Client: The target is Pcc1, annotated as a transcription factor, from Candidatus Bathyarchaeota. The site is a helical surface, and the binder is a nanobody.

Target sequence: MRKKFLVDAKVSMDIGSKIKAEKIVEALRLEAKSMSTLRFKVLLRRKGRKILIIFKSSDLSALRSSINSFCRWVNMLRNVLDTLG

Starting nanobody: QVQLQESGGGLVQAGGSLRLSCAASGRTIRGDVVGWYRQAPGKERELVATIIGESVTVYADSVRGRFTIARDNAKNTVYLQMNSLNPEDTAVYYCNAVGMDFLSGIQYNYWGQGTQVTVSS

Modelled complex:
């Protein structure tokens, strides 16, 4: 049985590189799917050099924490990709 | 408590192969960013290979085509297969795992003890 989500949040991040954006979305696809529950969902999209993260949640505390954590993680992944180049 | 146990280092002749292992305990590293770093005498530690999520791999130019990073999730282990070794690959190799608990926002950063790889000519 599927619960109705109360809040949507959308985050757009400019990665600066189409190739790096593709790698980040691929690296996180299974992670985003595995975090999805009856009360929480994460969807990932790439648009050019940008990624779009869509959070749907019935729990505002989980939403805020997850937005912060995903953004920090994406930035860390971008740094790793920039290091190896 | 998370621990990374490295193994597989040793002495090998040029042209040979070694497989390094980084076995994790205390945390599942399947979703972590796991990297192999190396530090040769008198040089700075450098990232040589990393595996991100399930299957995204990235390599330094100096090892591309010779080294392969892979993970075995059933064993909670990441491997570095090193082929066509040359004396310039001689270094202490370190495993690093960076993870995150996305609900709490706590980020984890763990290092192994290092394993010596020595390549003789």
């Amino acid at each position: 049985m599927r619960k109705k989500f109360l809040v949507d949040a959308k985050v757009s991040m400019d990665i600066g590189s189409k190739i790096k954006a593709e790698k980040i979305v691929e690296a996180l696809r299974l992670e985003a799917k595995s975090m999805s529950t009856l009360r929480f969902k994460v969807l990932l999209r790439r648009k050019g050099r940008k990624i779009l993260i869509i959070f749907k949640s019935s729990d505002l505390s989980a939403l805020r924490s997850s937005i912060n954590s995903f953004c920090r993680w994406v930035n860390m992944l971008r740094n790793v990709l920039d290091t190896l180049g | 408590q998370v621990q990374l146990q490295e193994s597989g280092g040793g002495l090998v002749q040029a042209g040979g192969s070694l497989r390094l292992s980084c076995a994790a305990s205390g945390r599942t590293i399947r979703g972590d960013v796991v990297g192999w770093y190396r530090q040769a005498p008198g040089k700075e530690r450098e990232l040589v290979a990393t595996i991100i999520g399930e299957s995204v791999t990235v390599y330094a130019d100096s090892v591309r085509g010779r080294f392969t990073i892979a993970r075995d999730n059933a064993k909670n282990t990441v491997y570095l297969q090193m082929n066509s070794l040359n004396p310039e690959d001689t270094a202490v190799y370190y495993c690093n795992a960076v993870g995150m608990d996305f609900l709490s926002g706590i980020q984890y950063n763990y290092w192994g003890q290092g394993t010596q790889v020595t390549v003789s000519s």

Consultant: The site mixes hydrophobic side chains with charged and small polar ones. Structures and outcomes here are all computed, not measured. Numbering is sequential along each chain, without an antibody scheme. The baseline is the best design so far, and every edit is on the nanobody.

Client: Is the M100I candidate predicted to bind worse than the starting design?

Consultant: Yes, worse. Met100 in CDR3 lies against target Ser69, Arg72 and Trp73. Isoleucine misses Ser69, and the binder's Val33 and Val98 slip off Trp73. A long, flexible chain probably fits here better than a branched one.

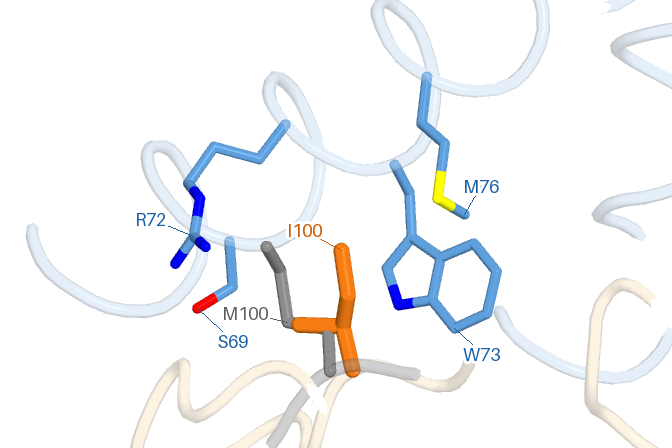
M100I beside target Ser69, Arg72, Trp73 and Met76, with the old side chain gray, the new one orange and target residues blue. Throughout, dashed lines are the polar contacts of just the one model drawn; a bond that most other predictions lack is treated as absent in the text.

Client: Is predicted binding better after N109D, or not?

Consultant: Not better; unchanged. Neither asparagine nor aspartate at this CDR3 position keeps contact with the target, so the added charge has no evident partner. Asn109 stays.

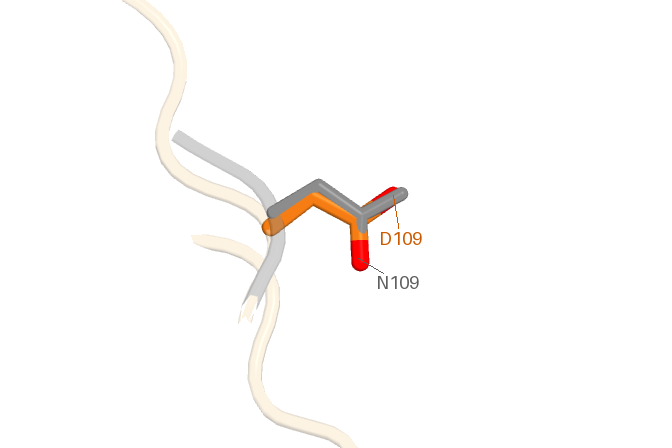
N109D, with no target residue close enough to draw.

Client: Tell me whether predicted binding rises after Y59F.

Consultant: No, it stays flat. Tyr59 in CDR2 only grazes target Leu84, as does phenylalanine, so the hydroxyl seems to matter little. The baseline stands.

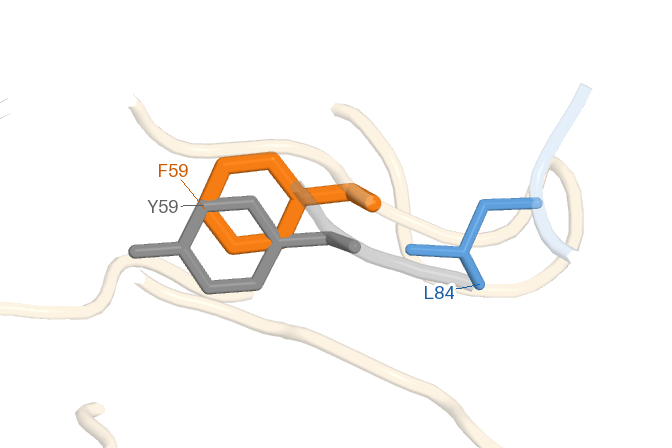
Y59F near target Leu84.

Client: Is V98Y/M100T expected to bind worse than the baseline?

Consultant: Yes, worse. In CDR3, Tyr98 adds target Met76 to valine's contact with Trp73, but the short Thr100 keeps only Trp73, losing Ser69 and Arg72. The binder's Gly105 also loses its backbone hydrogen bond to Arg72. Either edit could be responsible, and both are dropped.

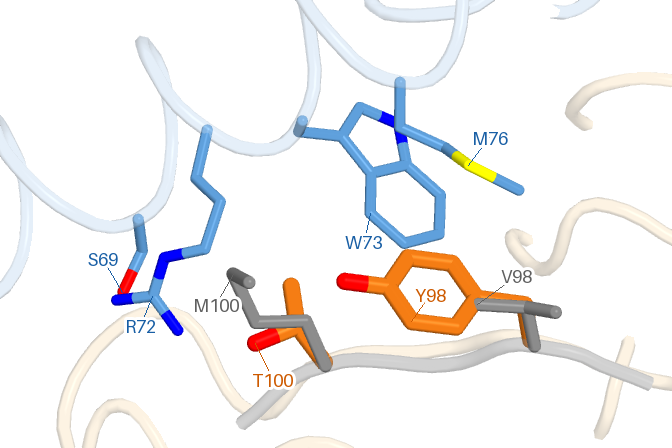
V98Y/M100T with target Ser69, Arg72, Trp73 and Met76.

Client: Does I52D improve predicted binding, or not?

Consultant: It doesn't. It's far worse. Ile52 in CDR2 rests on target Ala27 and Leu77, and with aspartate there is no reliable model of the complex. Burying a carboxylate against nonpolar groups is costly, which plausibly explains it.

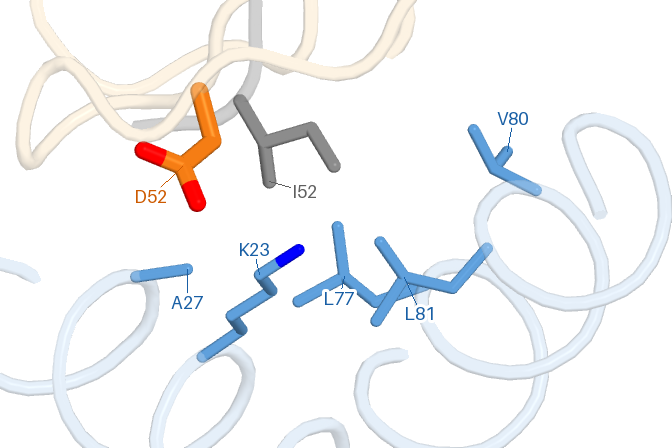
I52D with target Lys23, Ala27, Leu77, Val80 and Leu81.

Client: Does predicted binding rise after F102I?

Consultant: No, it falls. Phe102 in CDR3 nestles among target Glu31, Met35, Ser69, Phe70 and Trp73. Isoleucine keeps the backbone hydrogen bond to Ser69 and picks up Ser66, but loses Glu31 and Trp73. The broad ring apparently spans this pocket better.

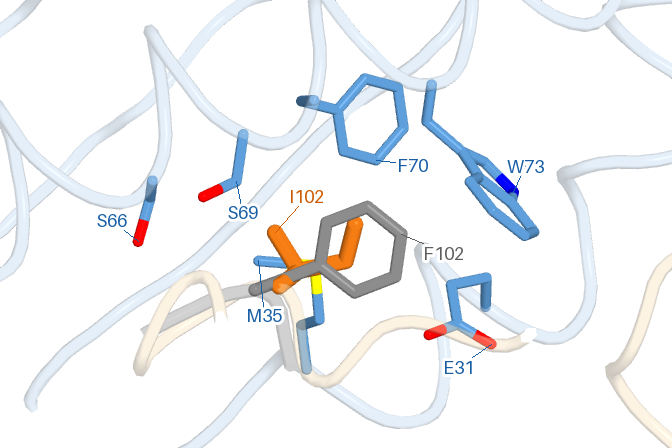
F102I among target Glu31, Met35, Ser66, Ser69, Phe70 and Trp73.

Client: Is the T28S/Q107L candidate predicted to be worse than the baseline?

Consultant: No, they're comparable. Position 28 in CDR1 makes no lasting contact either way, and position 107 in CDR3 just brushes target Arg72 as glutamine or leucine. Both look peripheral, and neither edit is kept.

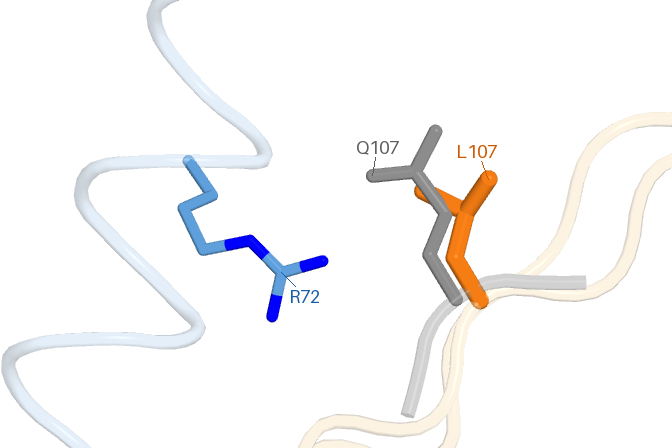
Q107L near target Arg72.

Client: Is binding expected to be better after G105F?

Consultant: No, it's worse. Gly105 in CDR3 hydrogen bonds to target Arg72 through its backbone. Phenylalanine lies against Ser66 and Ser69 instead, and that bond disappears, along with the one from the binder's Leu103 backbone to target Ser65. The loop may need glycine's small size or flexibility.

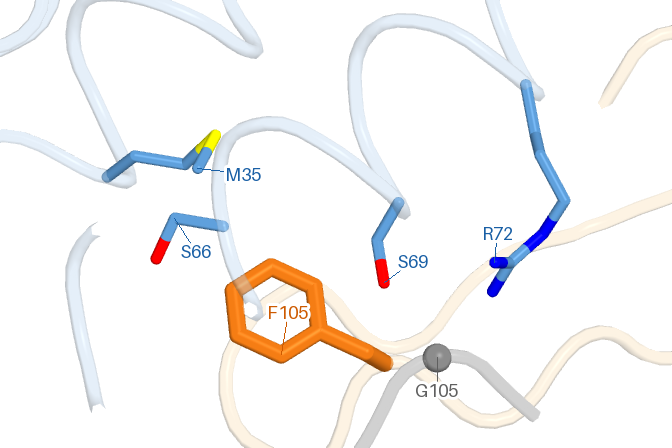
G105F with target Met35, Ser66, Ser69 and Arg72.

Client: Tell me whether predicted binding goes up with V98S.

Consultant: No, it falls sharply. Val98 sits against target Trp73, while the serine version yields no trustworthy bound arrangement. A small polar group probably covers the indole poorly, or supports CDR3 less well.

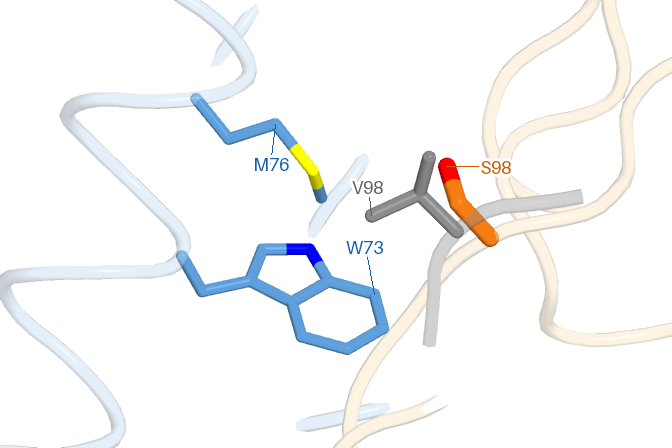
V98S beside target Trp73 and Met76.

Client: Does E54R/Y59F bind worse than the baseline in the predictions?

Consultant: No, about the same. Glu54 in CDR2 leans on target Leu30, arginine finds no stable partner, and Phe59 still skims Leu84. Since Y59F alone is neutral, both the Leu30 contact and the negative charge seem dispensable. The baseline stands.

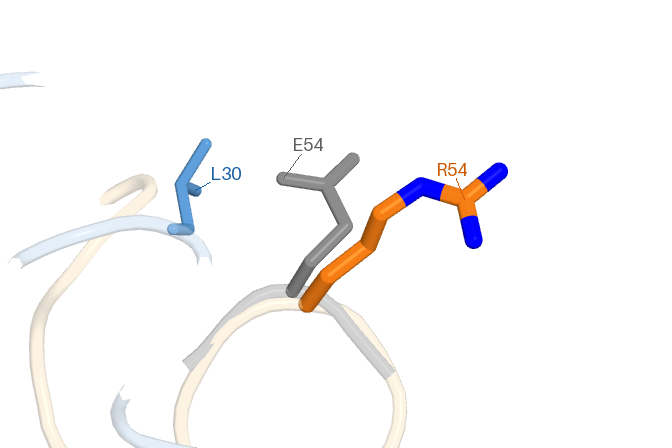
E54R near target Leu30.

Client: Is predicted binding better after G53H, or not?

Consultant: Not. It's much worse. Gly53 in CDR2 lightly touches target Ala27, and histidine leaves the binder without a convincing placement. There may be no room for a ring so close to the helix, or the turn may depend on glycine.

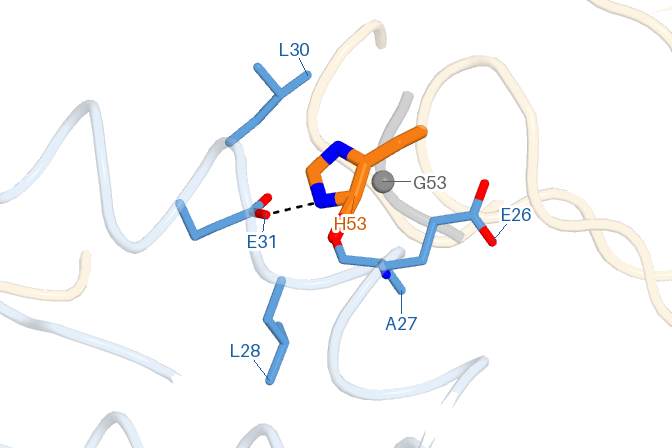
G53H with target Glu26, Ala27, Leu28, Leu30 and Glu31.

Client: Does modelled binding rise after V58A?

Consultant: Yes, it rises. Val58 in CDR2 presses on target Leu84, whereas alanine only brushes Lys23, Leu81 and Leu84. The binder's neighboring Thr57 gains a backbone hydrogen bond to Lys23, so less bulk may let this strand settle closer. V58A joins the baseline.

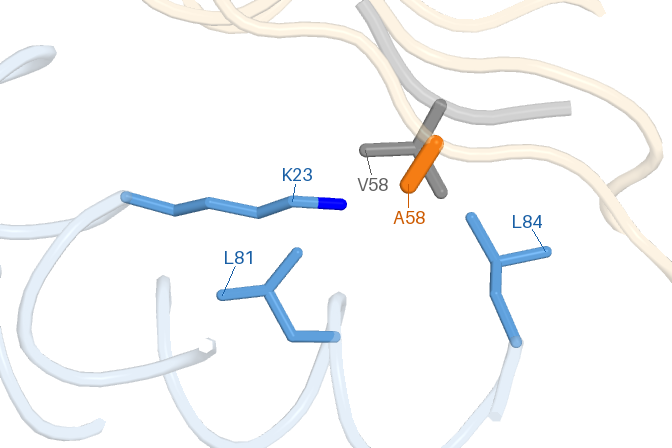
V58A with target Lys23, Leu81 and Leu84.

Client: Is the G99H candidate predicted to be worse than this new baseline?

Consultant: Yes, worse. Gly99 in CDR3 grazes target Trp73, and histidine holds no contact. The binder's Val98 comes off Trp73, although its Met100 gains contact with Arg72. The added side chain perhaps distorts the loop, so glycine stays.

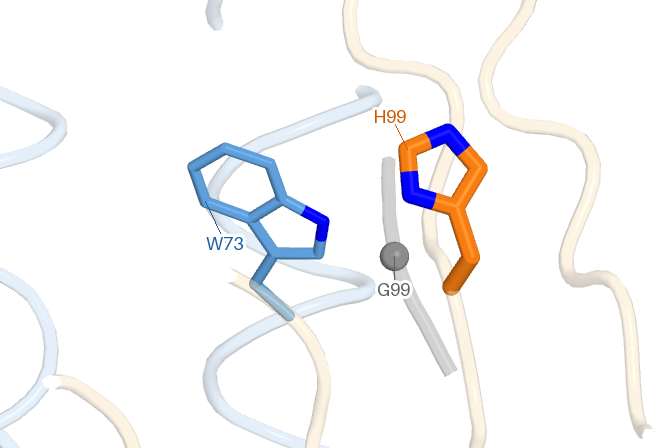
G99H near target Trp73.

Client: Is predicted binding better with V33I?

Consultant: Not better; unchanged. Val33 in CDR1 meets target Trp73 and Met76, and the extra carbon of isoleucine extends that to Leu77 and Val80. The chemistry suits this nonpolar patch, but more contact brings no clear gain, and the baseline keeps valine.

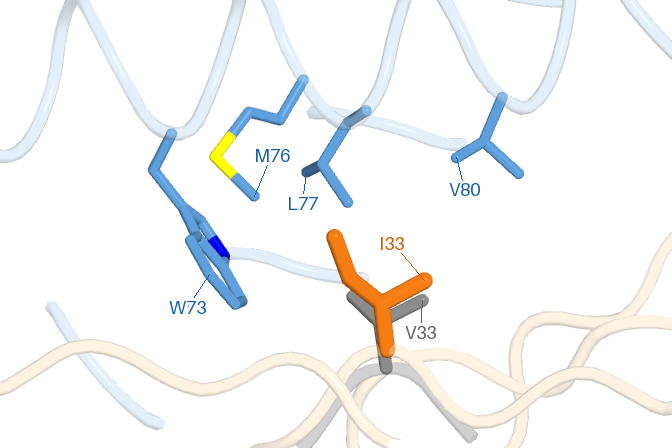
V33I against target Trp73, Met76, Leu77 and Val80.

Client: Tell me whether predicted binding rises after Q107L alone.

Consultant: No, it stays level. Glutamine's faint contact with target Arg72 disappears with leucine, while the binder's Met100 gains contact there. Position 107 again looks tolerant, and glutamine remains.

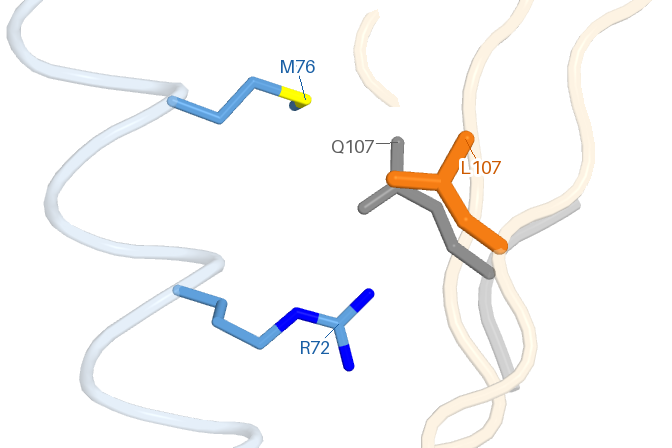
Q107L with target Arg72 and Met76.

Client: Is the T57P candidate expected to bind worse than the baseline?

Consultant: No, it's better. Proline in CDR2 only skims target Lys23, without threonine's backbone hydrogen bond, and the binder's Met100 gains contact with Arg72. Those contacts hardly explain the gain; proline may stiffen the backbone in a useful shape. T57P is carried forward.

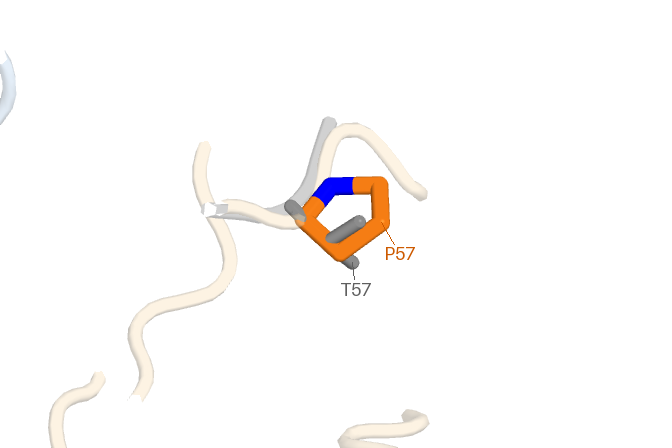
T57P, with no target residue close enough to draw.

Client: Is predicted binding better after G53T/F102L, or not?

Consultant: Not. It's far worse. Thr53 adds a hydrogen bond to the backbone of target Ala27, and Leu102 keeps the same partners as phenylalanine, so the contacts don't account for it. Other substitutions at each position also hurt, so neither edit can be singled out. Both are dropped.

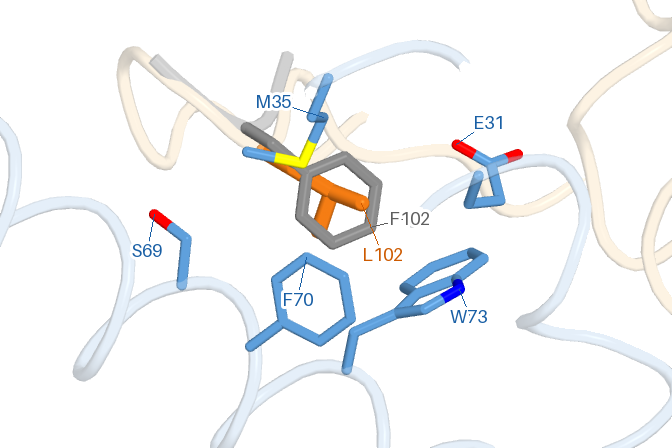
F102L among target Glu31, Met35, Ser69, Phe70 and Trp73.

Client: Does predicted binding rise after V33I/S55D?

Consultant: Yes, it rises. In this baseline Val33 already reaches target Trp73, Met76 and Val80, and isoleucine adds Leu77. Position 55 in CDR2 has no lasting contact as serine or aspartate. The binder's Gln107 gains target Met76, while its Val98 leaves Trp73 and its Leu103 loses the bond to Ser65. V33I is neutral on an earlier baseline and S55D has no separate test, so the pair shares the credit. Both are kept.

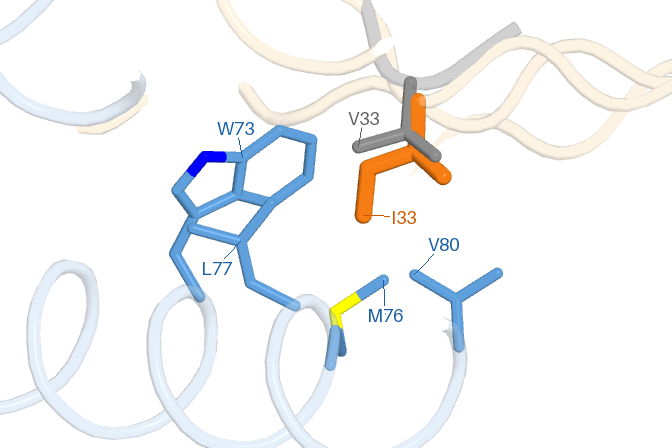
V33I with target Trp73, Met76, Leu77 and Val80.

Client: Is the P57L candidate predicted to bind worse than that baseline?

Consultant: Yes, far worse. Pro57 by now has a backbone hydrogen bond to target Lys23, whereas leucine lies against Leu77 instead. The binder's Ile52 trades Lys23 for Trp73, and its Ile33 and framework Leu47 lose target Val80 and Thr83, respectively. This suggests the whole nanobody shifts, perhaps drawn by the new hydrophobic side chain. Proline stays.

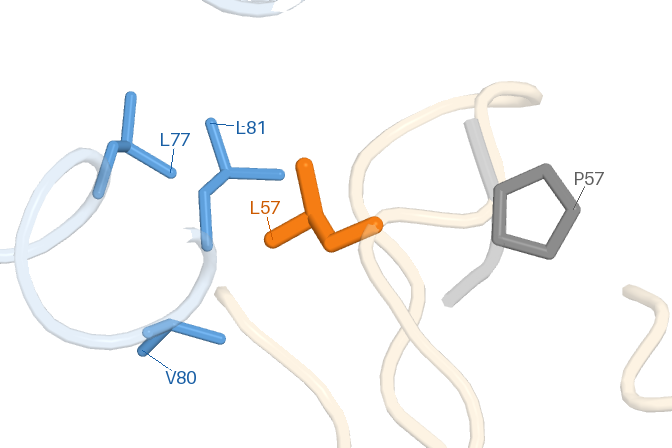
P57L with target Leu77, Val80 and Leu81, the old binder overlaid on the new pose.

Client: Which design is best overall?

Consultant: The one carrying V33I/S55D/T57P/V58A. It is predicted to bind far better than the start, with a confidently modelled interface.

Final nanobody: QVQLQESGGGLVQAGGSLRLSCAASGRTIRGDIVGWYRQAPGKERELVATIIGEDVPAYADSVRGRFTIARDNAKNTVYLQMNSLNPEDTAVYYCNAVGMDFLSGIQYNYWGQGTQVTVSS

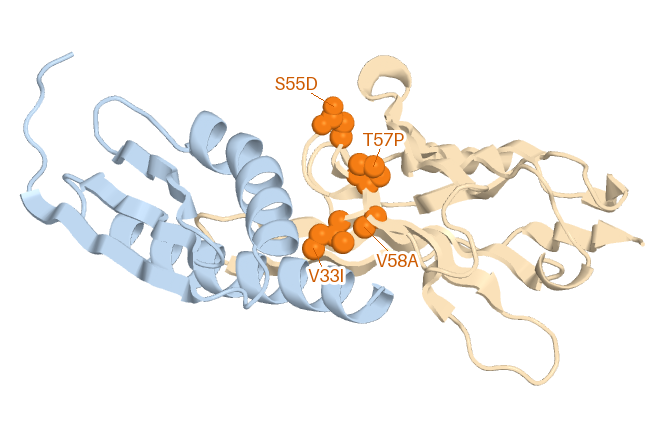
The whole final complex, with the target pale blue, the binder pale orange and side chains that differ from the start as orange spheres.

Client: What does this target want from a binder?

Consultant: The predictions favor hydrophobic coverage of its helices, supported by backbone hydrogen bonds. In CDR3, that means aromatic Phe102 in the pocket by target Met35, Phe70 and Trp73, flexible Met100 across Ser69, Arg72 and Trp73, and nonpolar Val98 near Trp73 and Met76. The binder's Ile52 covers target Ala27, Leu77 and Leu81, while isoleucine or valine at 33 covers the patch around Met76.

Near target Lys23, they favor proline at binder position 57 and a small alanine at 58. Asp55 comes along with Ile33, though its own contribution is unresolved. Binder positions 28, 54, 59, 107 and 109 tolerate the substitutions tried.

They disfavor aspartate at binder position 52, serine at 98, isoleucine at 100 or 102, leucine at 57, and bulky replacements for the glycines at 53, 99 and 105. Extra contacts alone don't ensure better predicted binding, and keeping the loops' shape appears to matter as well.